Reshaping a nanobody against a DUF4258 protein

The target is a DUF4258 domain-containing protein from the DPANN group, possibly a single domain of it: MDVSEALSIIKRGLKKEIVESKHFLDQCRDRNLEPASVREVLINNDLLGILEQDTDLYKILFFYEQRKDLNIILKILPDKRLRLVTLFPCYSERRKR

The starting nanobody, numbered sequentially along its chain, is: QVQLVESGGGLVQAGGSLRLSCAASGNISSIIQMGWYRQTPGSQRELVATISLRGSGYAGNTNYVDSVKGRFTISGDNAKNTVYLQMSSLKPEDTAVYYCNLWQVDRRTFEVEYYWGQGTQVTVSS

Every structure and every verdict on binding here comes from computation rather than experiment.

The first candidate carries S30Y, V105T and F110L. The binder's Ser30, in CDR1, hydrogen-bonds to target Asp54. In CDR3, Val105 rests against target Leu57 and Val85, and Phe110 against target Lys75. The variant is predicted to bind the target much worse, and it has no reliable modelled position. A bulky ring at 30 or a polar group at 105 could each be responsible. The starting design remains the incumbent, the best so far and the base for the next candidate.

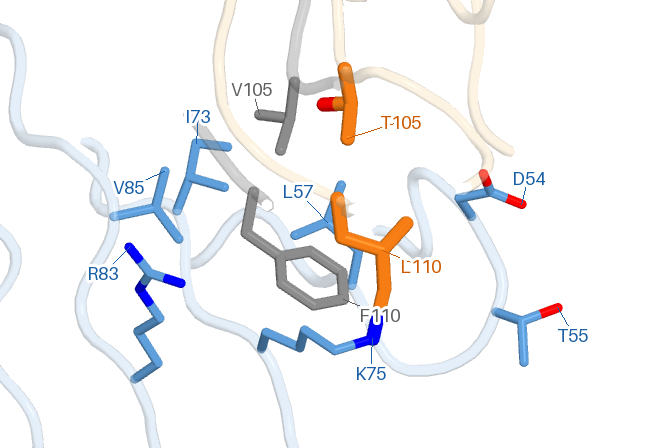
F110L and V105T near target Leu57, Lys75 and Val85, with old side chains in gray, new ones in orange and target residues in blue. Only one of the repeated predictions is pictured each time, with dashes for its possible hydrogen bonds; a bond that most other predictions lack is treated as absent in the text.

Next come S30H, S52Y and R107H. The binder's Ser30 and Arg107 both hold target Asp54, the arginine through a salt bridge, while Ser52 in CDR2 grazes target Leu51, Gln53 and Lys59. What the trio does, basically, is slash predicted binding. The model cannot place the variant with confidence. Histidine is shorter than arginine and mostly uncharged, so a lost salt bridge is one possible cause.

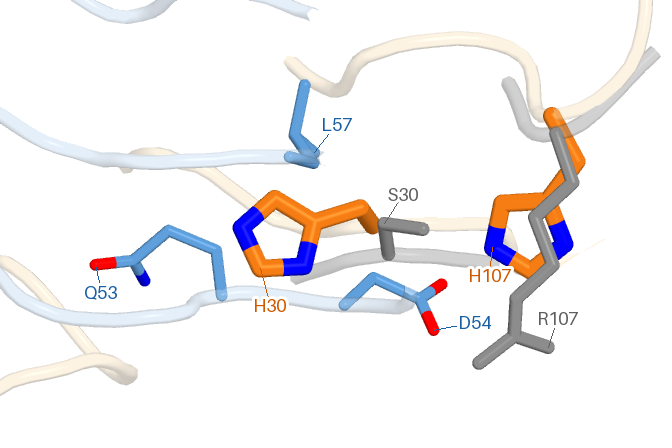
S30H and R107H with target Gln53, Asp54 and Leu57.

S52D alone puts an acid in place of the binder serine that skims target Leu51, Gln53 and Lys59. The substitution enhances predicted affinity for the target. Asp52 forms a salt bridge with Lys59, the nanobody shifts, and its Ile32 comes off target Gln53. Turning a glancing contact into a charge pair probably explains the gain. This candidate becomes the incumbent.

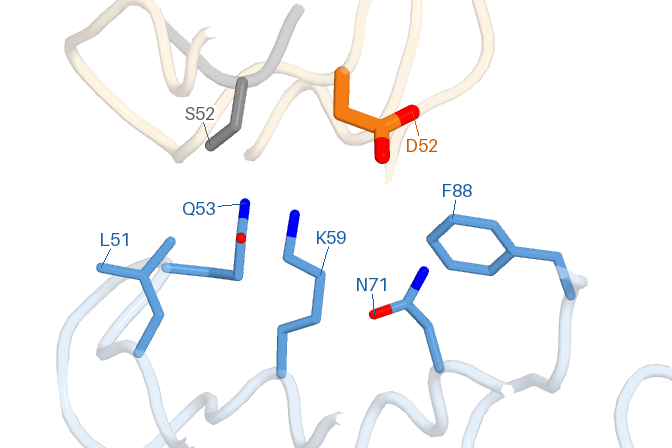
S52D with target Leu51, Gln53 and Lys59.

The following candidate combines D52W with V112Q. The binder's Asp52 pairs with target Lys59, and Val112 in CDR3 lies on target His23 and Thr86. This variant binds far worse, going by the prediction, and its placement is uncertain. Tryptophan cannot keep the salt bridge, and glutamine is longer and more polar than valine, so either could be costly.

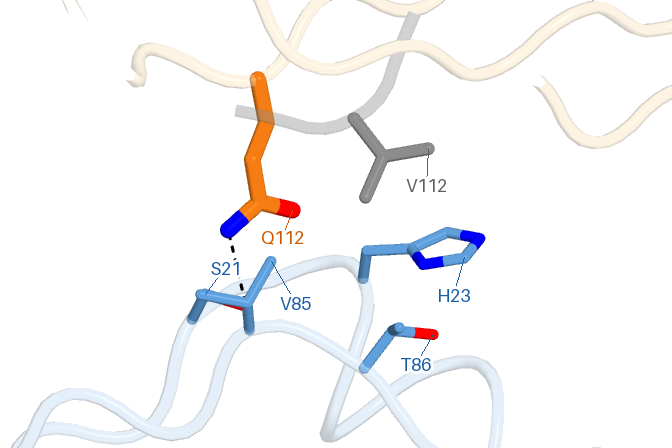
V112Q with target His23, Val85 and Thr86.

I32F, T109V and F110M arrive together. The binder's Ile32 sits against target Ile73 and Phe88, Thr109 has no lasting contact, and Phe110 leans on target Lys75. Their combined effect is to reduce modelled binding sharply. No dependable structure emerges. A rigid ring may fit poorly where the isoleucine sits, but that is only a guess.

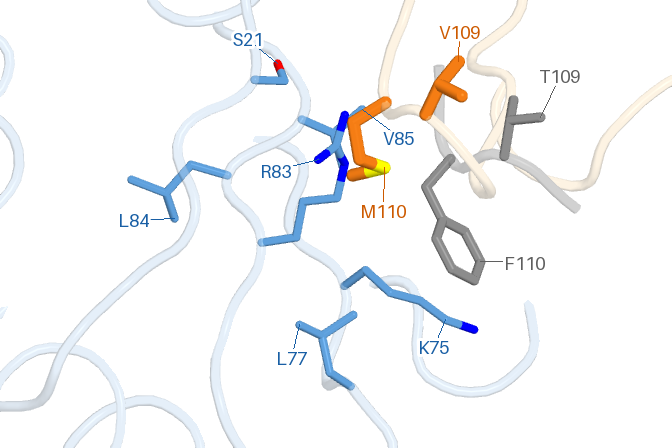
F110M and T109V, laid onto the earlier design's pose, near target Lys75, Leu77 and Arg83.

Another candidate pairs I31S with R107E. The binder's Ile31 only brushes target Gln53, whereas Arg107 makes its salt bridge with target Asp54. The substitutions greatly reduce predicted affinity and leave the binding position unresolved. The charge reversal is the natural suspect, since it would set one acid against another.

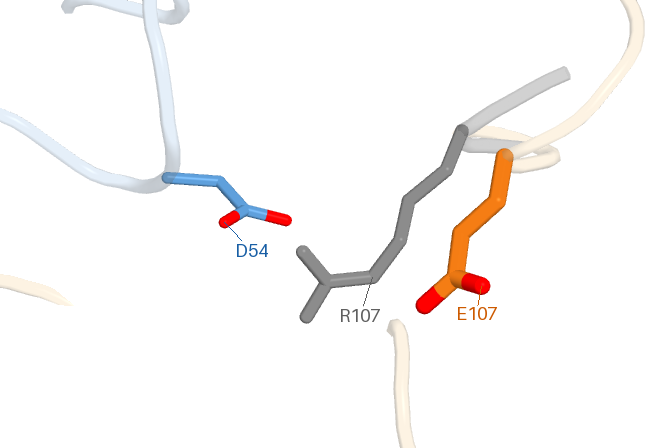
R107E with target Asp54.

W103M and F110D replace two aromatics in CDR3. The binder's Trp103 covers target Thr86 and Phe88, and Phe110 lies along target Lys75. The variant is expected to bind the target better. Met103 keeps only the Phe88 contact. Asp110 stays against Lys75 and adds a salt bridge to it, while its backbone hydrogen-bonds to target Arg83. Elsewhere, binder Ile32 regains target Gln53 and binder Tyr58 settles on target Leu51. An acid plausibly suits this basic patch better than a ring, though the two substitutions share the credit. Both enter the new incumbent.

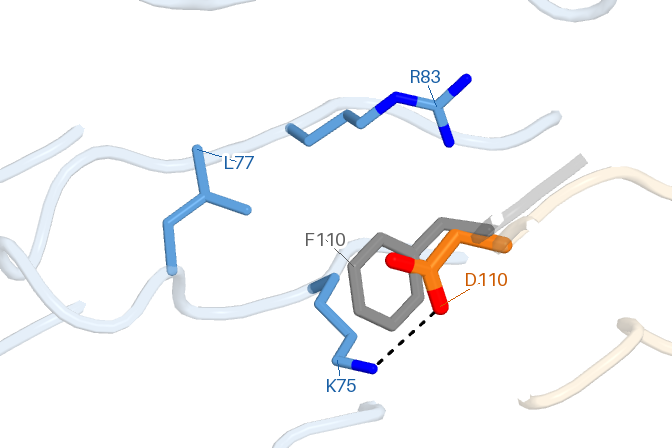
F110D with target Lys75, Leu77 and Arg83.

I32A, R54G and V105L touch all three binder loops. Ile32 contacts target Gln53, Ile73 and Phe88. Arg54 lies on target Leu51 and hydrogen-bonds to the backbone of target Glu52, and Val105 meets target Leu57 and Val85. What these do is cut predicted binding heavily, leaving no trustworthy model of the complex. Two of them strip away side chains that make contacts, which may be enough to explain it.

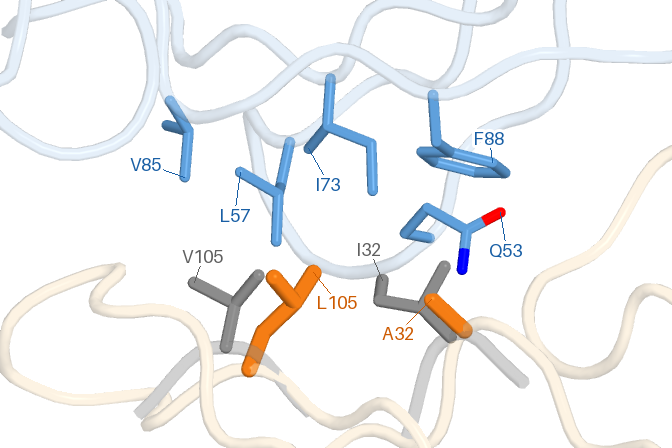
I32A and V105L with target Gln53, Leu57, Ile73, Val85 and Phe88.

The next candidate has M103W and V112L. The binder's Met103 touches target Phe88, and Val112 touches target His23 and Thr86. The pair reduces computed affinity for the target. Both new residues keep those partners, but three other contacts go: binder Ile32 with target Phe88, binder Val105 with target Val85, and the packing of binder Arg107 on target Asp54. The extra bulk may prop neighbouring residues away from the surface. The incumbent stands.

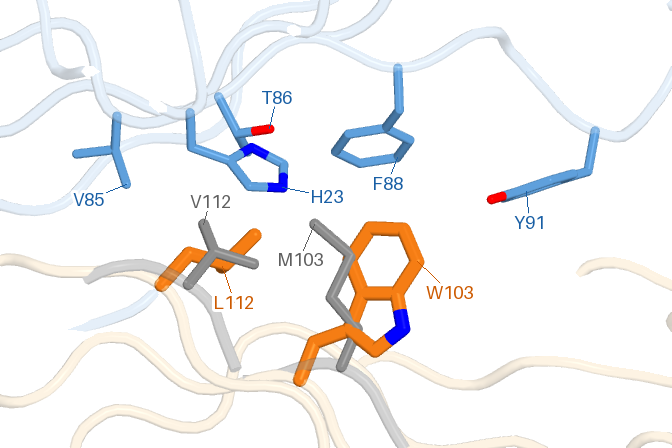
V112L and M103W with target His23, Val85, Thr86 and Phe88.

S30R, on its own, replaces the binder serine that hydrogen-bonds to target Asp54. The variant is predicted to bind far worse. Arg30 does form a salt bridge with Asp54, and it reaches target Leu57. However, it also brings its positive charge close to target Lys75, and binder Arg107 stops packing on Asp54. The site seems to have little room for a large residue, which would also fit the tyrosine and histidine candidates. A new salt bridge has to be weighed against what it disturbs.

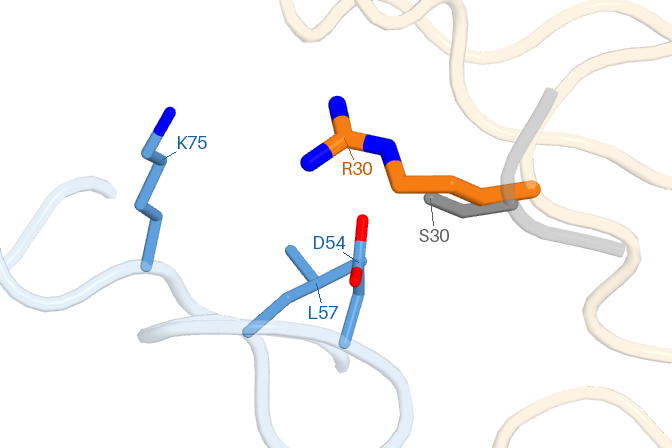
S30R with target Asp54, Leu57 and Lys75.

Now take I32E with G55N. The binder's Ile32 is in contact with target Gln53, Ile73 and Phe88, and Gly55 has no regular partner. The net effect is to reduce predicted binding. Glu32 hydrogen-bonds to Gln53, keeps Ile73 and pairs with target Lys59, but leaves Phe88. Asn55 merely grazes target Leu51 and Lys59. The nanobody moves, and although its Arg54 gains a backbone hydrogen bond to Lys59, its Asp52 loses that lysine and its Ser30 loses target Asp54. The new bonds appear to come at the expense of established ones, and neither substitution is kept.

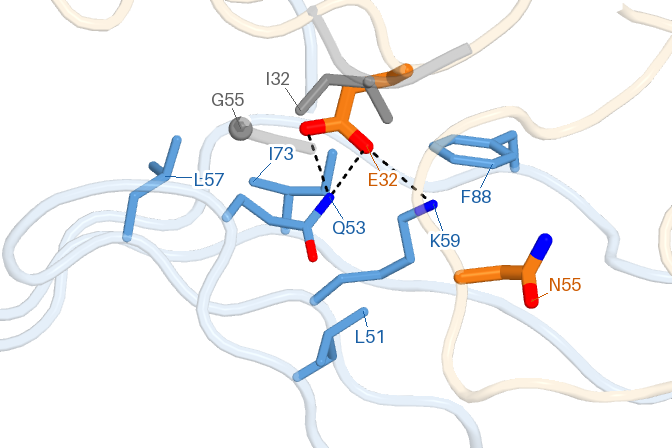
I32E and G55N with target Leu51, Gln53, Lys59, Ile73 and Phe88.

R54K, D110F and Y114E follow. The binder's Arg54 contacts target Leu51 and the Glu52 backbone, Asp110 engages target Lys75 and Arg83, and Tyr114 rests on target His23. These substitutions lower modelled affinity. Lys54 keeps only Leu51, Phe110 touches Lys75 without either polar bond, and Glu114 finds no stable partner. Binder Ile32 also slips off target Phe88. Each position gives something up, so the cost may be shared.

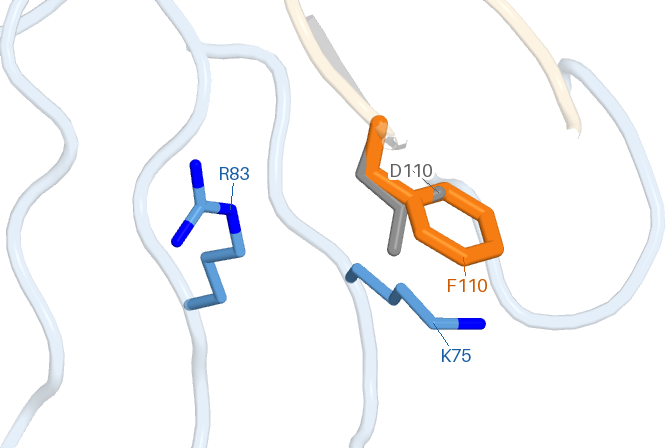
D110F with target Lys75 and Arg83.

Another combination is M103W, D110F and Y114S, at binder positions that meet target Phe88, Lys75 with Arg83, and His23, respectively. The variant binds worse, according to the model. In a shifted complex, Trp103 touches His23 and Phe88, Phe110 keeps the backbone bond to Arg83 but has no salt bridge, and Ser114 falls out of contact. Binder Asp52 gains a hydrogen bond to target Gln53, while binder Ile32 and Arg107 stop packing on target Phe88 and Asp54. Both D110F candidates are consistent with a need for the acid, but both also remove Tyr114.

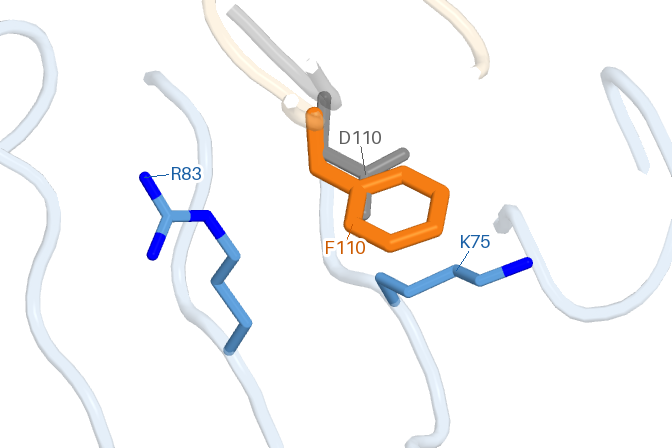
D110F beside target Lys75 and Arg83.

Q33D, S56I and V112P again span the three binder loops. Gln33 just reaches target Phe88, Ser56 has no persistent contact, and Val112 lies on target His23 and Thr86. What they do, basically, is boost predicted binding. Asp33 makes a salt bridge with target Lys59, Ile56 forms a backbone-to-backbone hydrogen bond with target Glu52, and Pro112 adds target Val85 to the valine's contacts. As the nanobody resettles, its Asp52 bonds to target Gln53, its Arg107 reaches target Leu57 and the Thr55 backbone, and its Val105 leaves Val85. A second acid at Lys59 and a compact proline that may stiffen CDR3 are both plausible contributors. All three substitutions pass into the new incumbent.

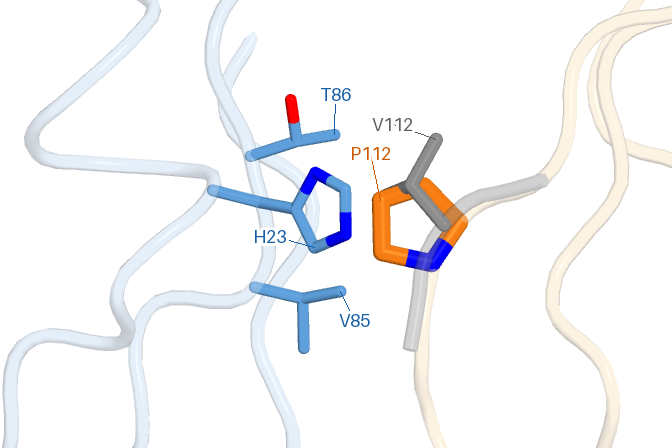
V112P with target His23, Val85 and Thr86.

I32R and P112Y come next. The binder's Ile32 now touches target Gln53, Lys59 and Ile73, and Pro112 sits on target His23, Val85 and Thr86. The substitutions reduce predicted affinity severely, and the complex cannot be modelled with confidence. Arginine could repel Lys59, and tyrosine may be too large for the proline's spot.

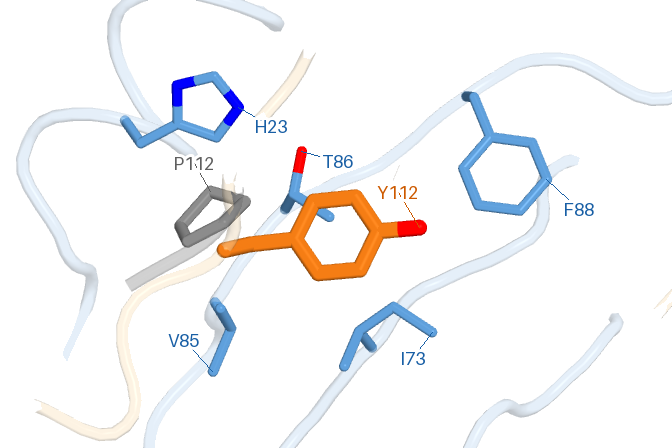
P112Y with target His23, Val85, Thr86 and Phe88.

D33V and A59V introduce two valines. The binder's Asp33 pairs with target Lys59, and its Ala59 nestles against target Leu51. The variant is computed to bind the target worse. Neither valine holds a contact, and binder Tyr58 stops packing on target Ile50. The missing salt bridge and a disturbed CDR2 could both contribute, and the incumbent is unchanged.

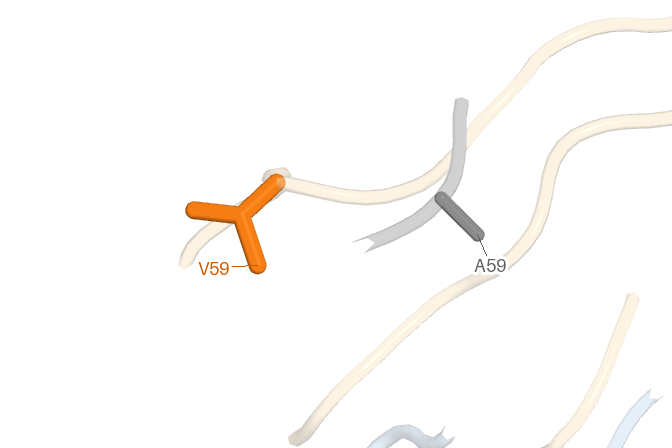
A59V, with the old binder laid onto the new pose and no target residue close enough to be drawn.

G57S adds a small side chain to a CDR2 glycine that lightly touches target Val3, Ile50 and Leu51. What it does is reduce predicted binding drastically. Ser57 makes no lasting contact, and the neighbouring binder Tyr58 comes off Ile50. Those changes alone hardly explain so large a drop. Glycine allows backbone angles that other residues resist, and the loop may depend on that freedom.

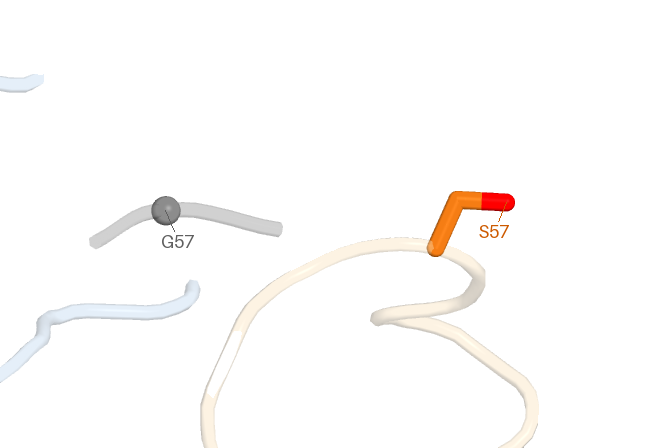
G57S, with the old binder laid onto the new pose and no target residue near enough to show.

D33S, Y58M and Y114R make up another candidate. The binder's Asp33 pairs with target Lys59, Tyr58 lies on target Val3 and Ile50 and shares a backbone hydrogen bond with Ile50, and Tyr114 hydrogen-bonds to target Thr86. The substitutions greatly reduce expected affinity. None of the new residues keeps a contact, and the nanobody shifts. Its Ser30 trades a hydrogen bond to target Asp54 for one to target Gln53, and its Ile32 leaves Gln53 and Ile73. New bonds from binder Ile31 and Arg54 to target Gln53 and Glu52 apparently cannot make up for losing three anchors.

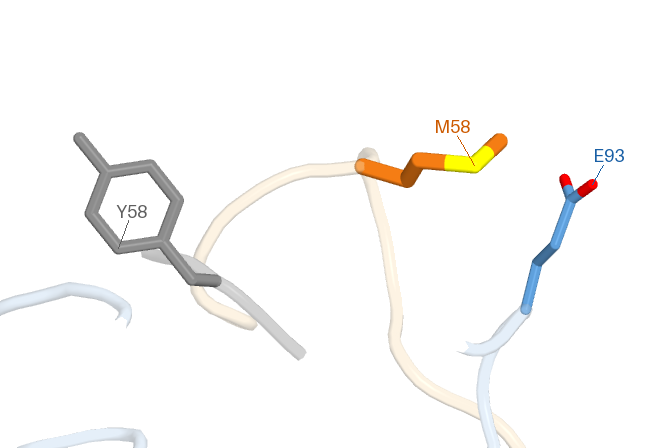
Y58M, with the old binder laid onto the new pose, and target Glu93.

The best design overall is therefore the incumbent carrying Q33D, S52D, S56I, W103M, F110D and V112P. It is predicted to bind far better than the starting nanobody, with a confidently modelled interface. Its sequence is: QVQLVESGGGLVQAGGSLRLSCAASGNISSIIDMGWYRQTPGSQRELVATIDLRGIGYAGNTNYVDSVKGRFTISGDNAKNTVYLQMSSLKPEDTAVYYCNLMQVDRRTDEPEYYWGQGTQVTVSS

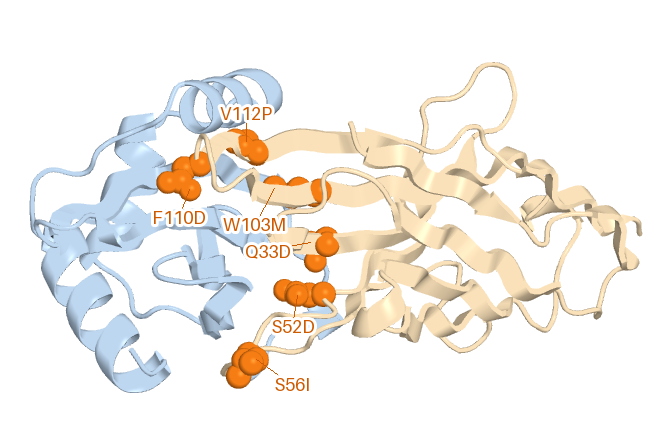
The whole final complex, with the target in pale blue, the binder in pale orange and the side chains that differ from the start as orange spheres.

The predictions favor a binder that answers this target's charges. They put aspartates at binder positions 33 and 52 for target Lys59, an aspartate at 110 for target Lys75, a glutamate at 111 for target Arg83, and an arginine at 107 for target Asp54. Of these, only Asp52 is shown to help by a single substitution.

Around those pairs, the predictions favor modest side chains: binder Ser30 at target Asp54, Ile32 at Ile73, Met103 at Phe88, Val105 at Leu57, and Pro112 at His23, Val85 and Thr86. The binder's CDR2 meets the target strand from Ile50 to Glu52 through backbone bonds at Ile56 and Tyr58, and fares better with glycine than with serine between them. Binder Tyr114 bonds to target Thr86, and the framework's Leu47, Asn63 and Tyr64 rest on target Tyr91 and Glu93.

The predictions argue most directly against arginine at binder position 30 and serine at 57. With less certainty, because the substitutions came in groups, they discourage large residues at 52, 103 and 112, replacing Ile32 or the tyrosines at 58 and 114, and any change that breaks an existing charge pair.